Mutations at a nanobody interface with PtsN

The target is the PTS IIA-like nitrogen regulatory protein PtsN from Alphaproteobacteria, possibly one domain of it. The binder is a nanobody of 118 residues. Everything below, poses and outcomes alike, is computed from predicted structures judged at the binding interface, not measured in a laboratory.

Target sequence: MGDLAGLLTPDRVRIGVDARSKRQVLQRLADDFAGDLGLPAADLLRALLEREKLGTTGIGEGLAIPHAKLAEIDRVAGFFMRLDEPVDFDALDERAVDLVFCLLAPADLGAEHLKALARVARTFRDADLCARLRAAPTPAAVFDLLVPPAASSAA

Starting design: EVQLVESGGGLVQAGGSLRLSCAASGSDLSLNNTRWYRQAPGKQRELVASISSGGITTYVDSVKGRFTISRDNAENTLYLQMNSLKPEDTAVYYCWDPLLSLAFGDYWGQGTQVTVSS

Computed backbone of the complex, before any changes:
Amino acid sequence: MGDLAGLLTPDRVRIGVDARSKRQVLQRLADDFAGDLGLPAADLLRALLEREKLGTTGIGEGLAIPHAKLAEIDRVAGFFMRLDEPVDFDALDERAVDLVFCLLAPADLGAEHLKALARVARTFRDADLCARLRAAPTPAAVFDLLVPPAASSAA
Amino acid sequence: EVQLVESGGGLVQAGGSLRLSCAASGSDLSLNNTRWYRQAPGKQRELVASISSGGITTYVDSVKGRFTISRDNAENTLYLQMNSLKPEDTAVYYCWDPLLSLAFGDYWGQGTQVTVSS
Repeated sequence: MGDLAGLLTPDRVRIGVDARSKRQVLQRLADDFAGDLGLPAADLLRALLEREKLGTTGIGEGLAIPHAKLAEIDRVAGFFMRLDEPVDFDALDERAVDLVFCLLAPADLGAEHLKALARVARTFRDADLCARLRAAPTPAAVFDLLVPPAASSAA
Repeated sequence: EVQLVESGGGLVQAGGSLRLSCAASGSDLSLNNTRWYRQAPGKQRELVASISSGGITTYVDSVKGRFTISRDNAENTLYLQMNSLKPEDTAVYYCWDPLLSLAFGDYWGQGTQVTVSS
């Protein structure tokens, strides 16, 4: 419940990402994920840029949550990138962004989209988690921090 | 039907007090890292006060010592206590929530009018 299970898979995590501007971050998201969604990269980039024009998705503490609704997908999908160098996102607290979680949702899931955004934002509000994410040496370590292995009594 | 609803405005004499409220309706939103803005006639919207998730508050100089921002997490409500009001405080007051801004971009409710007569 307090993790991103169902929103993220191990192959949707990147670290060491080289981008120098907000546009390059959004371009990199489109390049890395458009094929996974069956979309041209230009179409995904356009959707992300159109949302960003409404106001920054840099919500503070070095985090941005670029997001868009897409008619072409049938369920919510999440993607994570850690940037090599912090990038100016016009964030609310004026801090440059080095953690990026992109959230893509079907066009017809308005309430579910907001719930997913809230869940992502709440997860990254944990400063200790974010410090560990910044220090993690591999994408697998990042994934395990964001989607911890089940420790339930069901085991 | 998620929305921000500002209330508590009105007409008040200089030196008076008002308490503004802002509630998010339609979901379990948290008003963490939130702000109050105001917009006087013919002027740009300006920041008034902010409160972080840890409860750290900041204020513009013109309202320090007179205004207090606070949050009730149980009621999911943001407040602005305004004391020692001046005619210069006359404006429409807006709350701002980072989650709604994130979700919808440049999102603003209707605001609540505060009018301070001299």

How does the starting design sit? In its predicted pose it leans mostly on CDR3, the third binding loop. The binder's Leu102 is the centre: its backbone hydrogen-bonds to the target's Arg51 and His67, and its side chain packs among the target's Thr57, Ile59, Ile65 and His67. Beside it, the backbone of Ser101 also bonds to Arg51. Leu99 rests on the target's helical residues Leu114, Leu117 and Ala118, Trp96 lies against Leu92, and Val2, from the framework, adds a contact with Leu114. This design is the first reference. Each trial changes the current reference, and a variant replaces it only if it is predicted to be better.

Trial 1. True or false: S53D together with F104L strengthens binding to the target. Result: False; predicted binding is essentially unchanged, and the reference stays. Position 53 is in CDR2, where Ser53 only grazes the target's Arg125; Asp53 packs against it. Opposite charges may favour that contact. In CDR3, Phe104 has slight contact with the target's Arg51 and Leu54, and Leu104 keeps only a slight one with Leu54. Little is gained or lost overall.

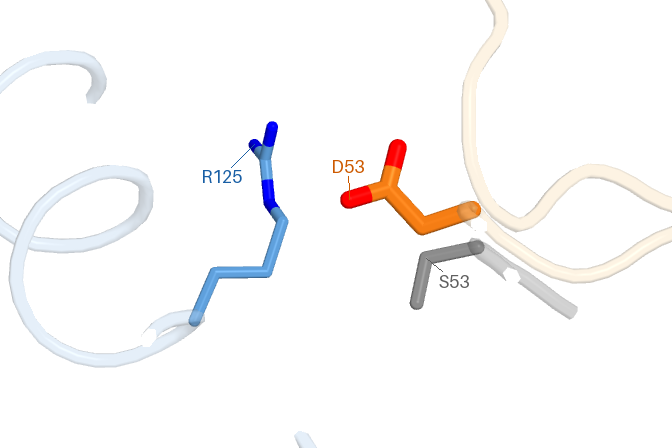
S53D beside the target's Arg125, with the old side chain in gray, the new one in orange and the target residue in blue. Dashes in these pictures mark polar contacts in a single prediction; some don't hold up in repeat predictions, and the text doesn't count them.

Trial 2. Hypothetically, would S30K, S101G and L102N together make this binder worse at binding the target or better? Result: Worse, by a large predicted margin, so the reference stays. Ser30, in CDR1, has no steady contact to lose. The two CDR3 positions do: Ser101 and Leu102 supply the backbone bonds to Arg51 and His67, and the Leu102 side chain fills the pocket around Ile59 and Ile65. The variant has no reliable predicted pose, so its new contacts cannot be read. A plausible reason is that polar Asn102 suits that largely greasy pocket poorly, though the three mutations are not separated.

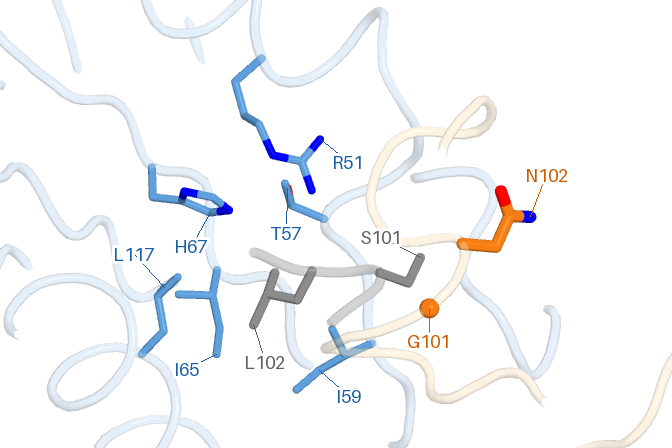
L102N and S101G laid onto the earlier design's pose, near the target's Arg51, Thr57, Ile59, Ile65, His67 and Leu117.

Trial 3. Categorise P98E with A103Q: affinity-enhancing, affinity-reducing, or affinity-neutral. Result: Affinity-reducing, according to the prediction, and the reference is kept. Both positions are in CDR3. Pro98 lightly touches the target's Leu92, while Ala103 makes slight contact with Arg51, His67, Leu114 and Leu117. The prediction does not settle on a dependable pose for the pair. Since the old contacts are so light, they do not explain the loss, and neither mutation can be singled out.

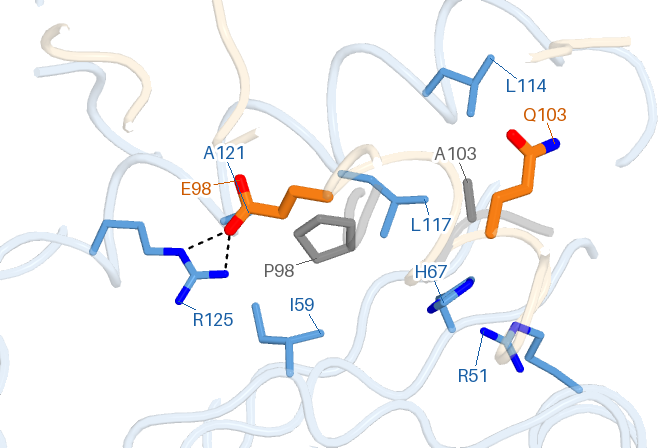
A103Q and P98E near target residues including Arg51, His67, Leu114 and Leu117.

Trial 4. Is the variant carrying L31A, N32W and A103E worth synthesizing if my goal is tighter predicted binding? Result: Yes, likely worth it; predicted binding is plainly better, and this variant becomes the reference. In CDR1, Leu31 and Asn32 had no steady contact. Now Trp32 packs across the target's Ile59, Gly60, Glu61, Leu63, Ala121, Phe124 and Arg125, and its side chain hydrogen-bonds to the backbone of Ile59. Ala31 makes only light contacts. In CDR3, Glu103 forms a salt bridge with the target's Lys69 and a hydrogen bond with His113. The backbone of Ser30 now bonds to Arg125. Some packing by Val2 and Leu99 is lost. The likely gain is a broad aromatic surface plus a well-matched charge, but the three mutations arrive together and share the credit.

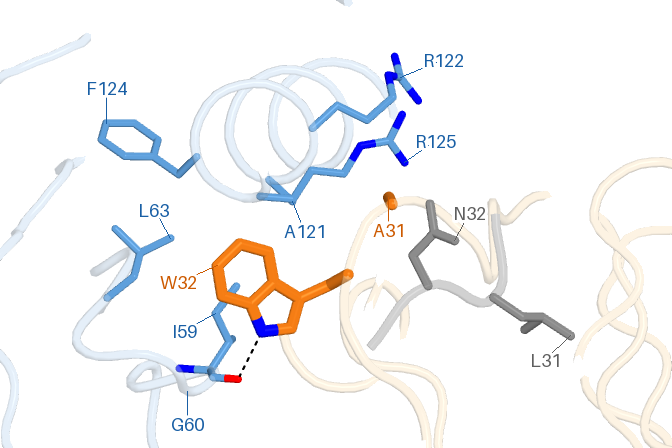
N32W and L31A in the new pose, with the old binder laid over it, near the target's Ile59, Leu63, Ala121, Phe124 and Arg125.

Trial 5. True or false: D28E plus G54R strengthens binding to the target. Result: False; binding is predicted to get weaker, and the reference stays. In CDR1, Asp28 of the reference forms a salt bridge with the target's Arg122, and Glu28 keeps it. In CDR2, Gly54 has no steady contact, and Arg54 only brushes the target's Glu61. Elsewhere, the Trp32 side chain swaps its bond to the backbone of Ile59 for one to the backbone of Ala121, Arg35 leaves Leu92, and Ser53 trades Arg125 for Glu61. These mixed shifts do not clearly explain the drop.

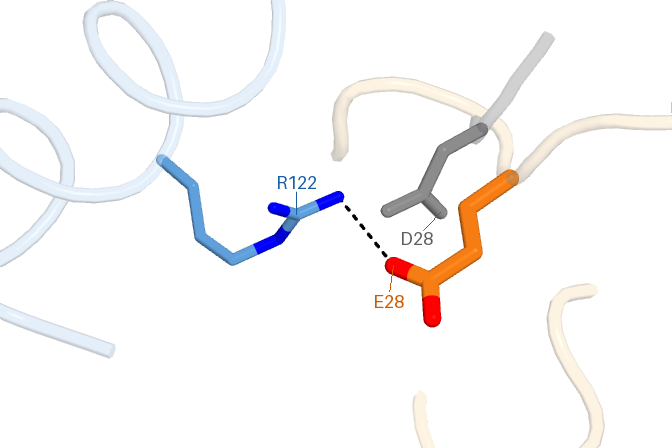
D28E facing the target's Arg122.

Trial 6. Hypothetically, would D28E with S30A make this binder worse at binding the target or better? Result: Worse, with a large predicted drop; the reference is unchanged. Glu28 again holds the salt bridge to the target's Arg122. At position 30, the backbone bond to Arg125 disappears and Ala30 makes only slight contact. In CDR3, the Ser101 backbone loses Arg51, Leu102 loses its packing on Ile65, and a backbone bond between Asp106 and the target's Leu54 is gone. Alanine still has a backbone, so the lost bonds probably reflect a small resettling of the binder rather than missing chemistry.

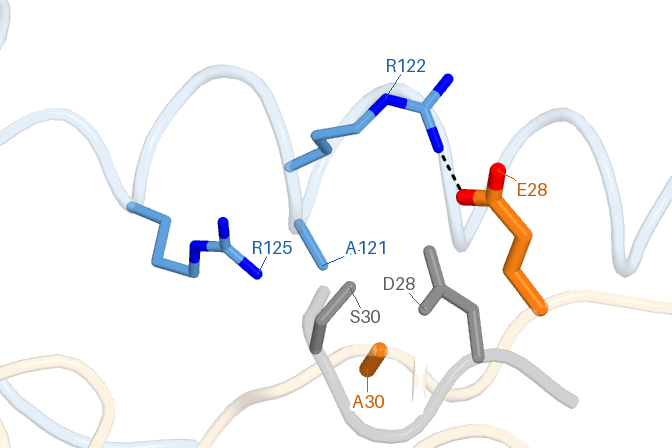
D28E and S30A near the target's Ala121, Arg122 and Arg125.

Trial 7. Categorise W32N with E103A: affinity-enhancing, affinity-reducing, or affinity-neutral. Result: Affinity-reducing, as modelled, so the reference holds. Asn32 merely touches the target's Arg125, where Trp32 covered seven residues. Ala103 gives up the salt bridge to Lys69 and the bond to His113. Asp28 also loses its salt bridge with Arg122. Val2 and Leu99 regain some packing on the helix, evidently not enough. The simplest inference is that a small polar side chain cannot replace the wide aromatic one, although the loss of Glu103 may matter as much.

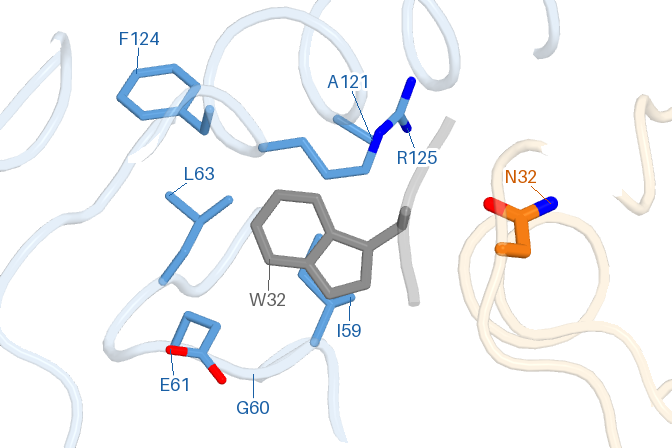
W32N near the target's Ile59, Gly60, Glu61, Leu63, Ala121, Phe124 and Arg125.

Trial 8. Is the S30D, A31Q, E103M variant worth synthesizing if my goal is tighter predicted binding? Result: No, it is predicted to bind far more weakly, and the reference stays. Asp30 gains a salt bridge with the target's Arg125, but Asp28 loses its own with Arg122. Gln31 touches Arg125 only lightly. Met103 still packs on Leu114 but drops both Lys69 and His113. An uncharged side chain cannot pair with Lys69, which likely contributes, though the trial does not isolate it.

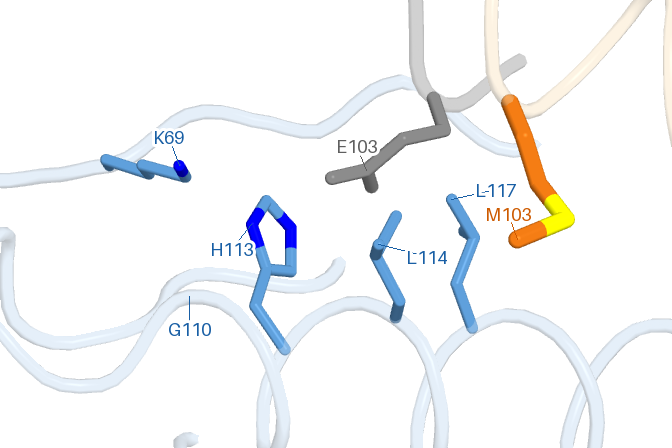
E103M near the target's Lys69, Gly110, His113, Leu114 and Leu117.

Trial 9. True or false: S52T combined with L99V strengthens binding to the target. Result: False; binding is predicted to be far weaker, and the reference remains. Ser52, in CDR2, has no steady contact. Leu99, in CDR3, packs on the target's Ala118. With both changed, no trustworthy pose emerges, so the new contacts stay unknown. Valine is shorter than leucine and may reach the helix less well, but that is only an inference from a double mutant.

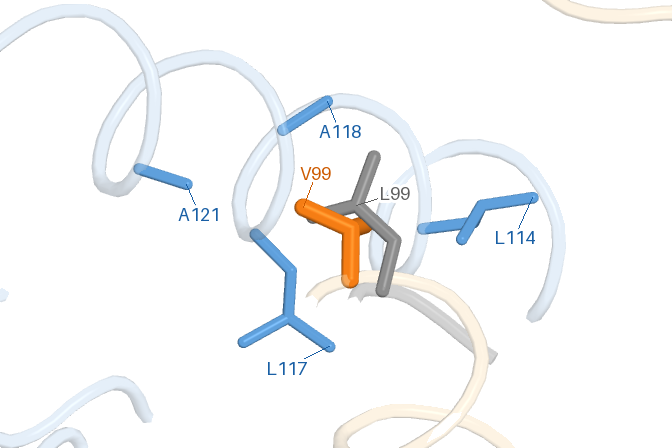
L99V near the target's Leu114, Leu117, Ala118 and Ala121.

Trial 10. Hypothetically, would S30L and L102F together make this binder worse at binding the target or better? Result: Worse, and strongly so in the prediction; the reference stays. The whole pose shifts. Phe102 packs on the target's Arg51 and Leu54 instead of the pocket around Ile59 and His67, and both backbone bonds from position 102 vanish. Leu30 has no steady contact, and Asp28 loses Arg122. Asn33 gains bonds to the backbone of Ile59, without rescuing the design. Phenylalanine is bulkier than leucine and may simply not fit that pocket.

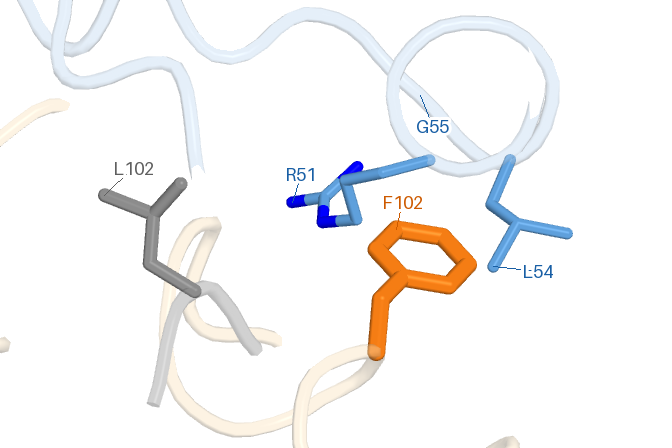
L102F in the new pose, with the old binder laid over it, near the target's Arg51, Leu54 and Gly55.

Trial 11. Categorise G26L, W32R and N33W, taken together: affinity-enhancing, affinity-reducing, or affinity-neutral. Result: Affinity-reducing, with a large predicted loss, so the reference is kept. All three sit in CDR1. Gly26 and Asn33 make only light contacts, with the target's Leu114 and Glu61 respectively, whereas Trp32 is a main anchor. The variant yields no convincing pose. Losing the aromatic surface at 32 is a reasonable suspect, yet the other two mutations add bulk and could also disturb the loop.

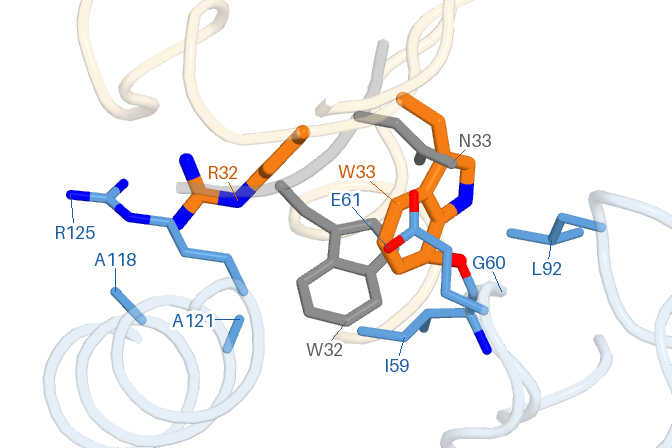
W32R and N33W near target residues including Ile59, Glu61, Leu92, Ala121 and Arg125.

Trial 12. Is the S30G, W32N, E103A variant worth synthesizing if my goal is tighter predicted binding? Result: No, its predicted binding is weaker; the reference does not change. Asn32 now hydrogen-bonds to the target's Arg125 but loses all the packing of Trp32. Gly30 has no steady contact, although the backbone of Ala31 picks up a bond to Arg125. Ala103 again lacks the links to Lys69 and His113, and the salt bridge from Asp28 to Arg122 breaks. One polar bond at 32 probably does not repay the lost aromatic contact.

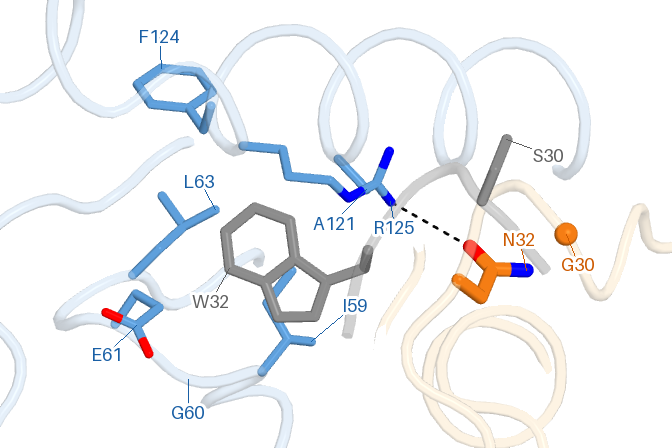
W32N and S30G near the target's Ile59, Glu61, Leu63, Ala121, Phe124 and Arg125.

Trial 13. True or false: D28Y with W32M strengthens binding to the target. Result: False; predicted binding is far weaker, and the reference stays. The reference has Asp28 paired with the target's Arg122 and Trp32 spread over Ile59, Phe124 and their neighbours. With both replaced, the model gives no pose to rely on. Tyrosine lacks the negative charge that pairs with Arg122, and methionine, though greasy, is not aromatic. Either change could be responsible.

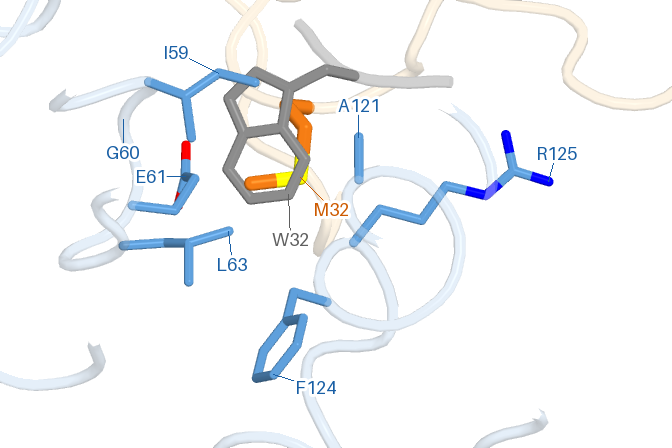
W32M near the target's Ile59, Gly60, Leu63, Ala121, Phe124 and Arg125.

Trial 14. Hypothetically, would G54R and S101Y together make this binder worse at binding the target or better? Result: Better, by a large predicted margin, and this variant becomes the reference. In CDR3, Tyr101 keeps the backbone bond to the target's Arg51. Its side chain adds packing on Gly55, Thr56 and Leu92, plus a hydrogen bond to the backbone of Thr56. Arg54 only skims Arg125 and Ala127. Leu99 and Leu102 gain Leu117, while Leu102 leaves Ile65 and Asp106 loses its bond to Leu54. The contacts point to the large, aromatic and polar tyrosine as the likelier source of the gain, but the pair is not separated.

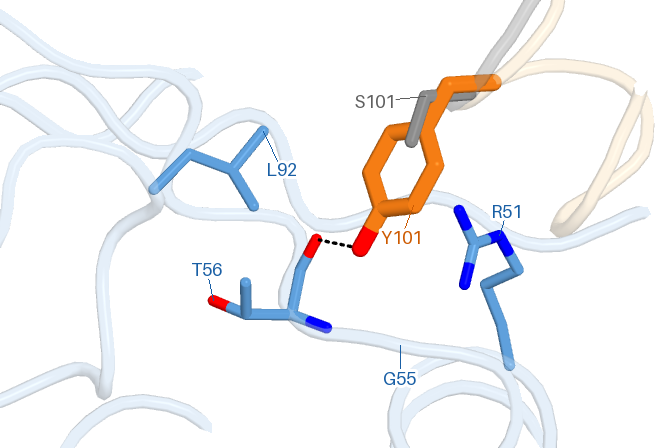
S101Y near the target's Arg51, Gly55, Thr56 and Leu92.

Trial 15. Categorise L99M with Y101N: affinity-enhancing, affinity-reducing, or affinity-neutral. Result: Affinity-reducing, by prediction, so the reference stays. Asn101 retains the backbone bond to the target's Arg51 but loses the packing on Gly55, Thr56 and Leu92 and the side-chain bond to Thr56. Met99 swaps Leu117 for Ala121 and keeps Ala118. The smaller, non-aromatic side chain at 101 is the likelier weakness, since position 99 still packs on the helix.

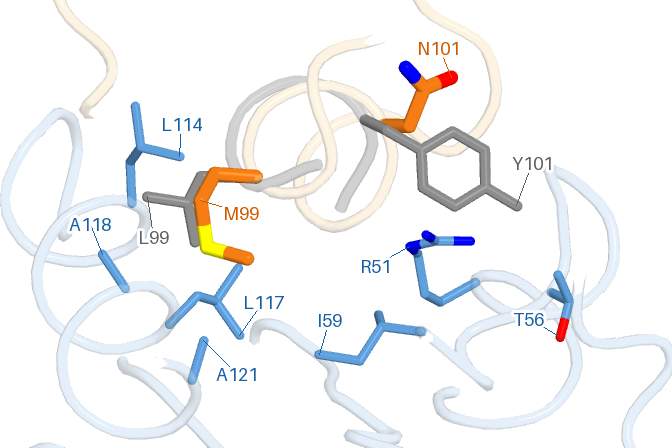
L99M and Y101N near target residues including Arg51, Thr56, Leu117, Ala118 and Ala121.

Trial 16. Is the S52T, L99M variant worth synthesizing if my goal is tighter predicted binding? Result: Yes, likely worth it; predicted binding is plainly better, and the variant becomes the reference. Met99 packs on the target's Leu117, Ala118 and Ala121, one residue more than Leu99. Thr52 touches Glu61 as lightly as Ser52 did. Nearby, Ala31 gains packing on Ala118 and Asn33 a hydrogen bond with Glu61, while Trp32 leaves Gly60. Methionine's long, flexible, greasy side chain plausibly suits this helix, though Thr52 may contribute too.

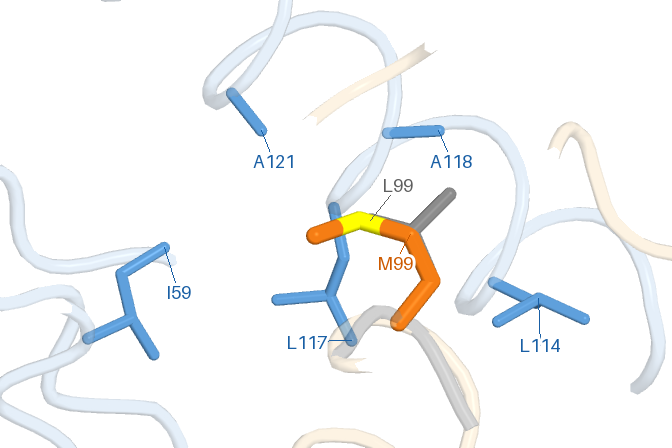
L99M near the target's Ile59, Leu114, Leu117, Ala118 and Ala121.

The last reference is the best design overall, predicted to be far better than the start. It carries L31A, N32W, S52T, G54R, L99M, S101Y and A103E.

Final design: EVQLVESGGGLVQAGGSLRLSCAASGSDLSAWNTRWYRQAPGKQRELVASITSRGITTYVDSVKGRFTISRDNAENTLYLQMNSLKPEDTAVYYCWDPMLYLEFGDYWGQGTQVTVSS

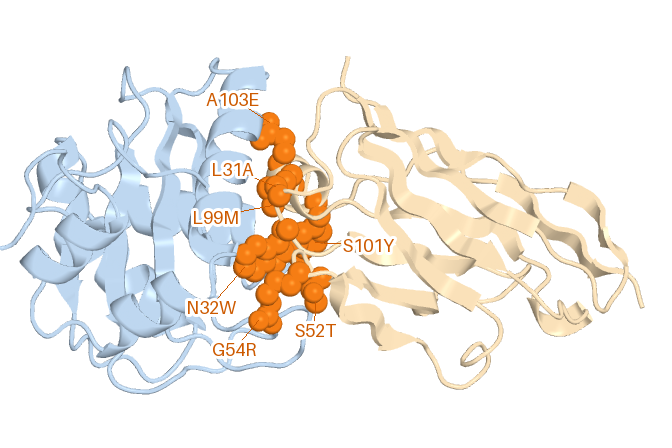
The whole final complex, with the target in pale blue, the binder in pale orange and the side chains that differ from the start as orange spheres.

What does this target want from a binder? The predictions favor a wide aromatic side chain at 32, lying over the target's Ile59, Leu63, Ala121, Phe124 and Arg125. Asn, Arg and Met there all appear in weaker variants, though always alongside other mutations. They favor Leu at 102, in the pocket by Ile59 and His67; sets with Asn or Phe there fare far worse. At 101 they favor Tyr, which reaches Gly55, Thr56 and Leu92, over Asn or Gly.

Charge should match. Glu at 103 faces Lys69 and His113, and the sets that replace it with Ala or Met lose ground. An acid at 28 can pair with Arg122; Glu preserves that pairing, yet both sets containing it rank lower, so Asp is the safer choice. Ser at 30 offers a backbone bond to Arg125, and no set that changes it does better.

At 99, a long greasy side chain suits the helix at Leu117, Ala118 and Ala121. Val is best avoided: its partner S52T also appears in an improved pair, which makes Val the likelier fault. Arg at 54 remains unsettled, present in one weaker pair and one much stronger one. In short, the predictions favor keeping the greasy and aromatic anchors large, placing acids opposite Lys69 and Arg122, and avoiding small or polar replacements at the anchors.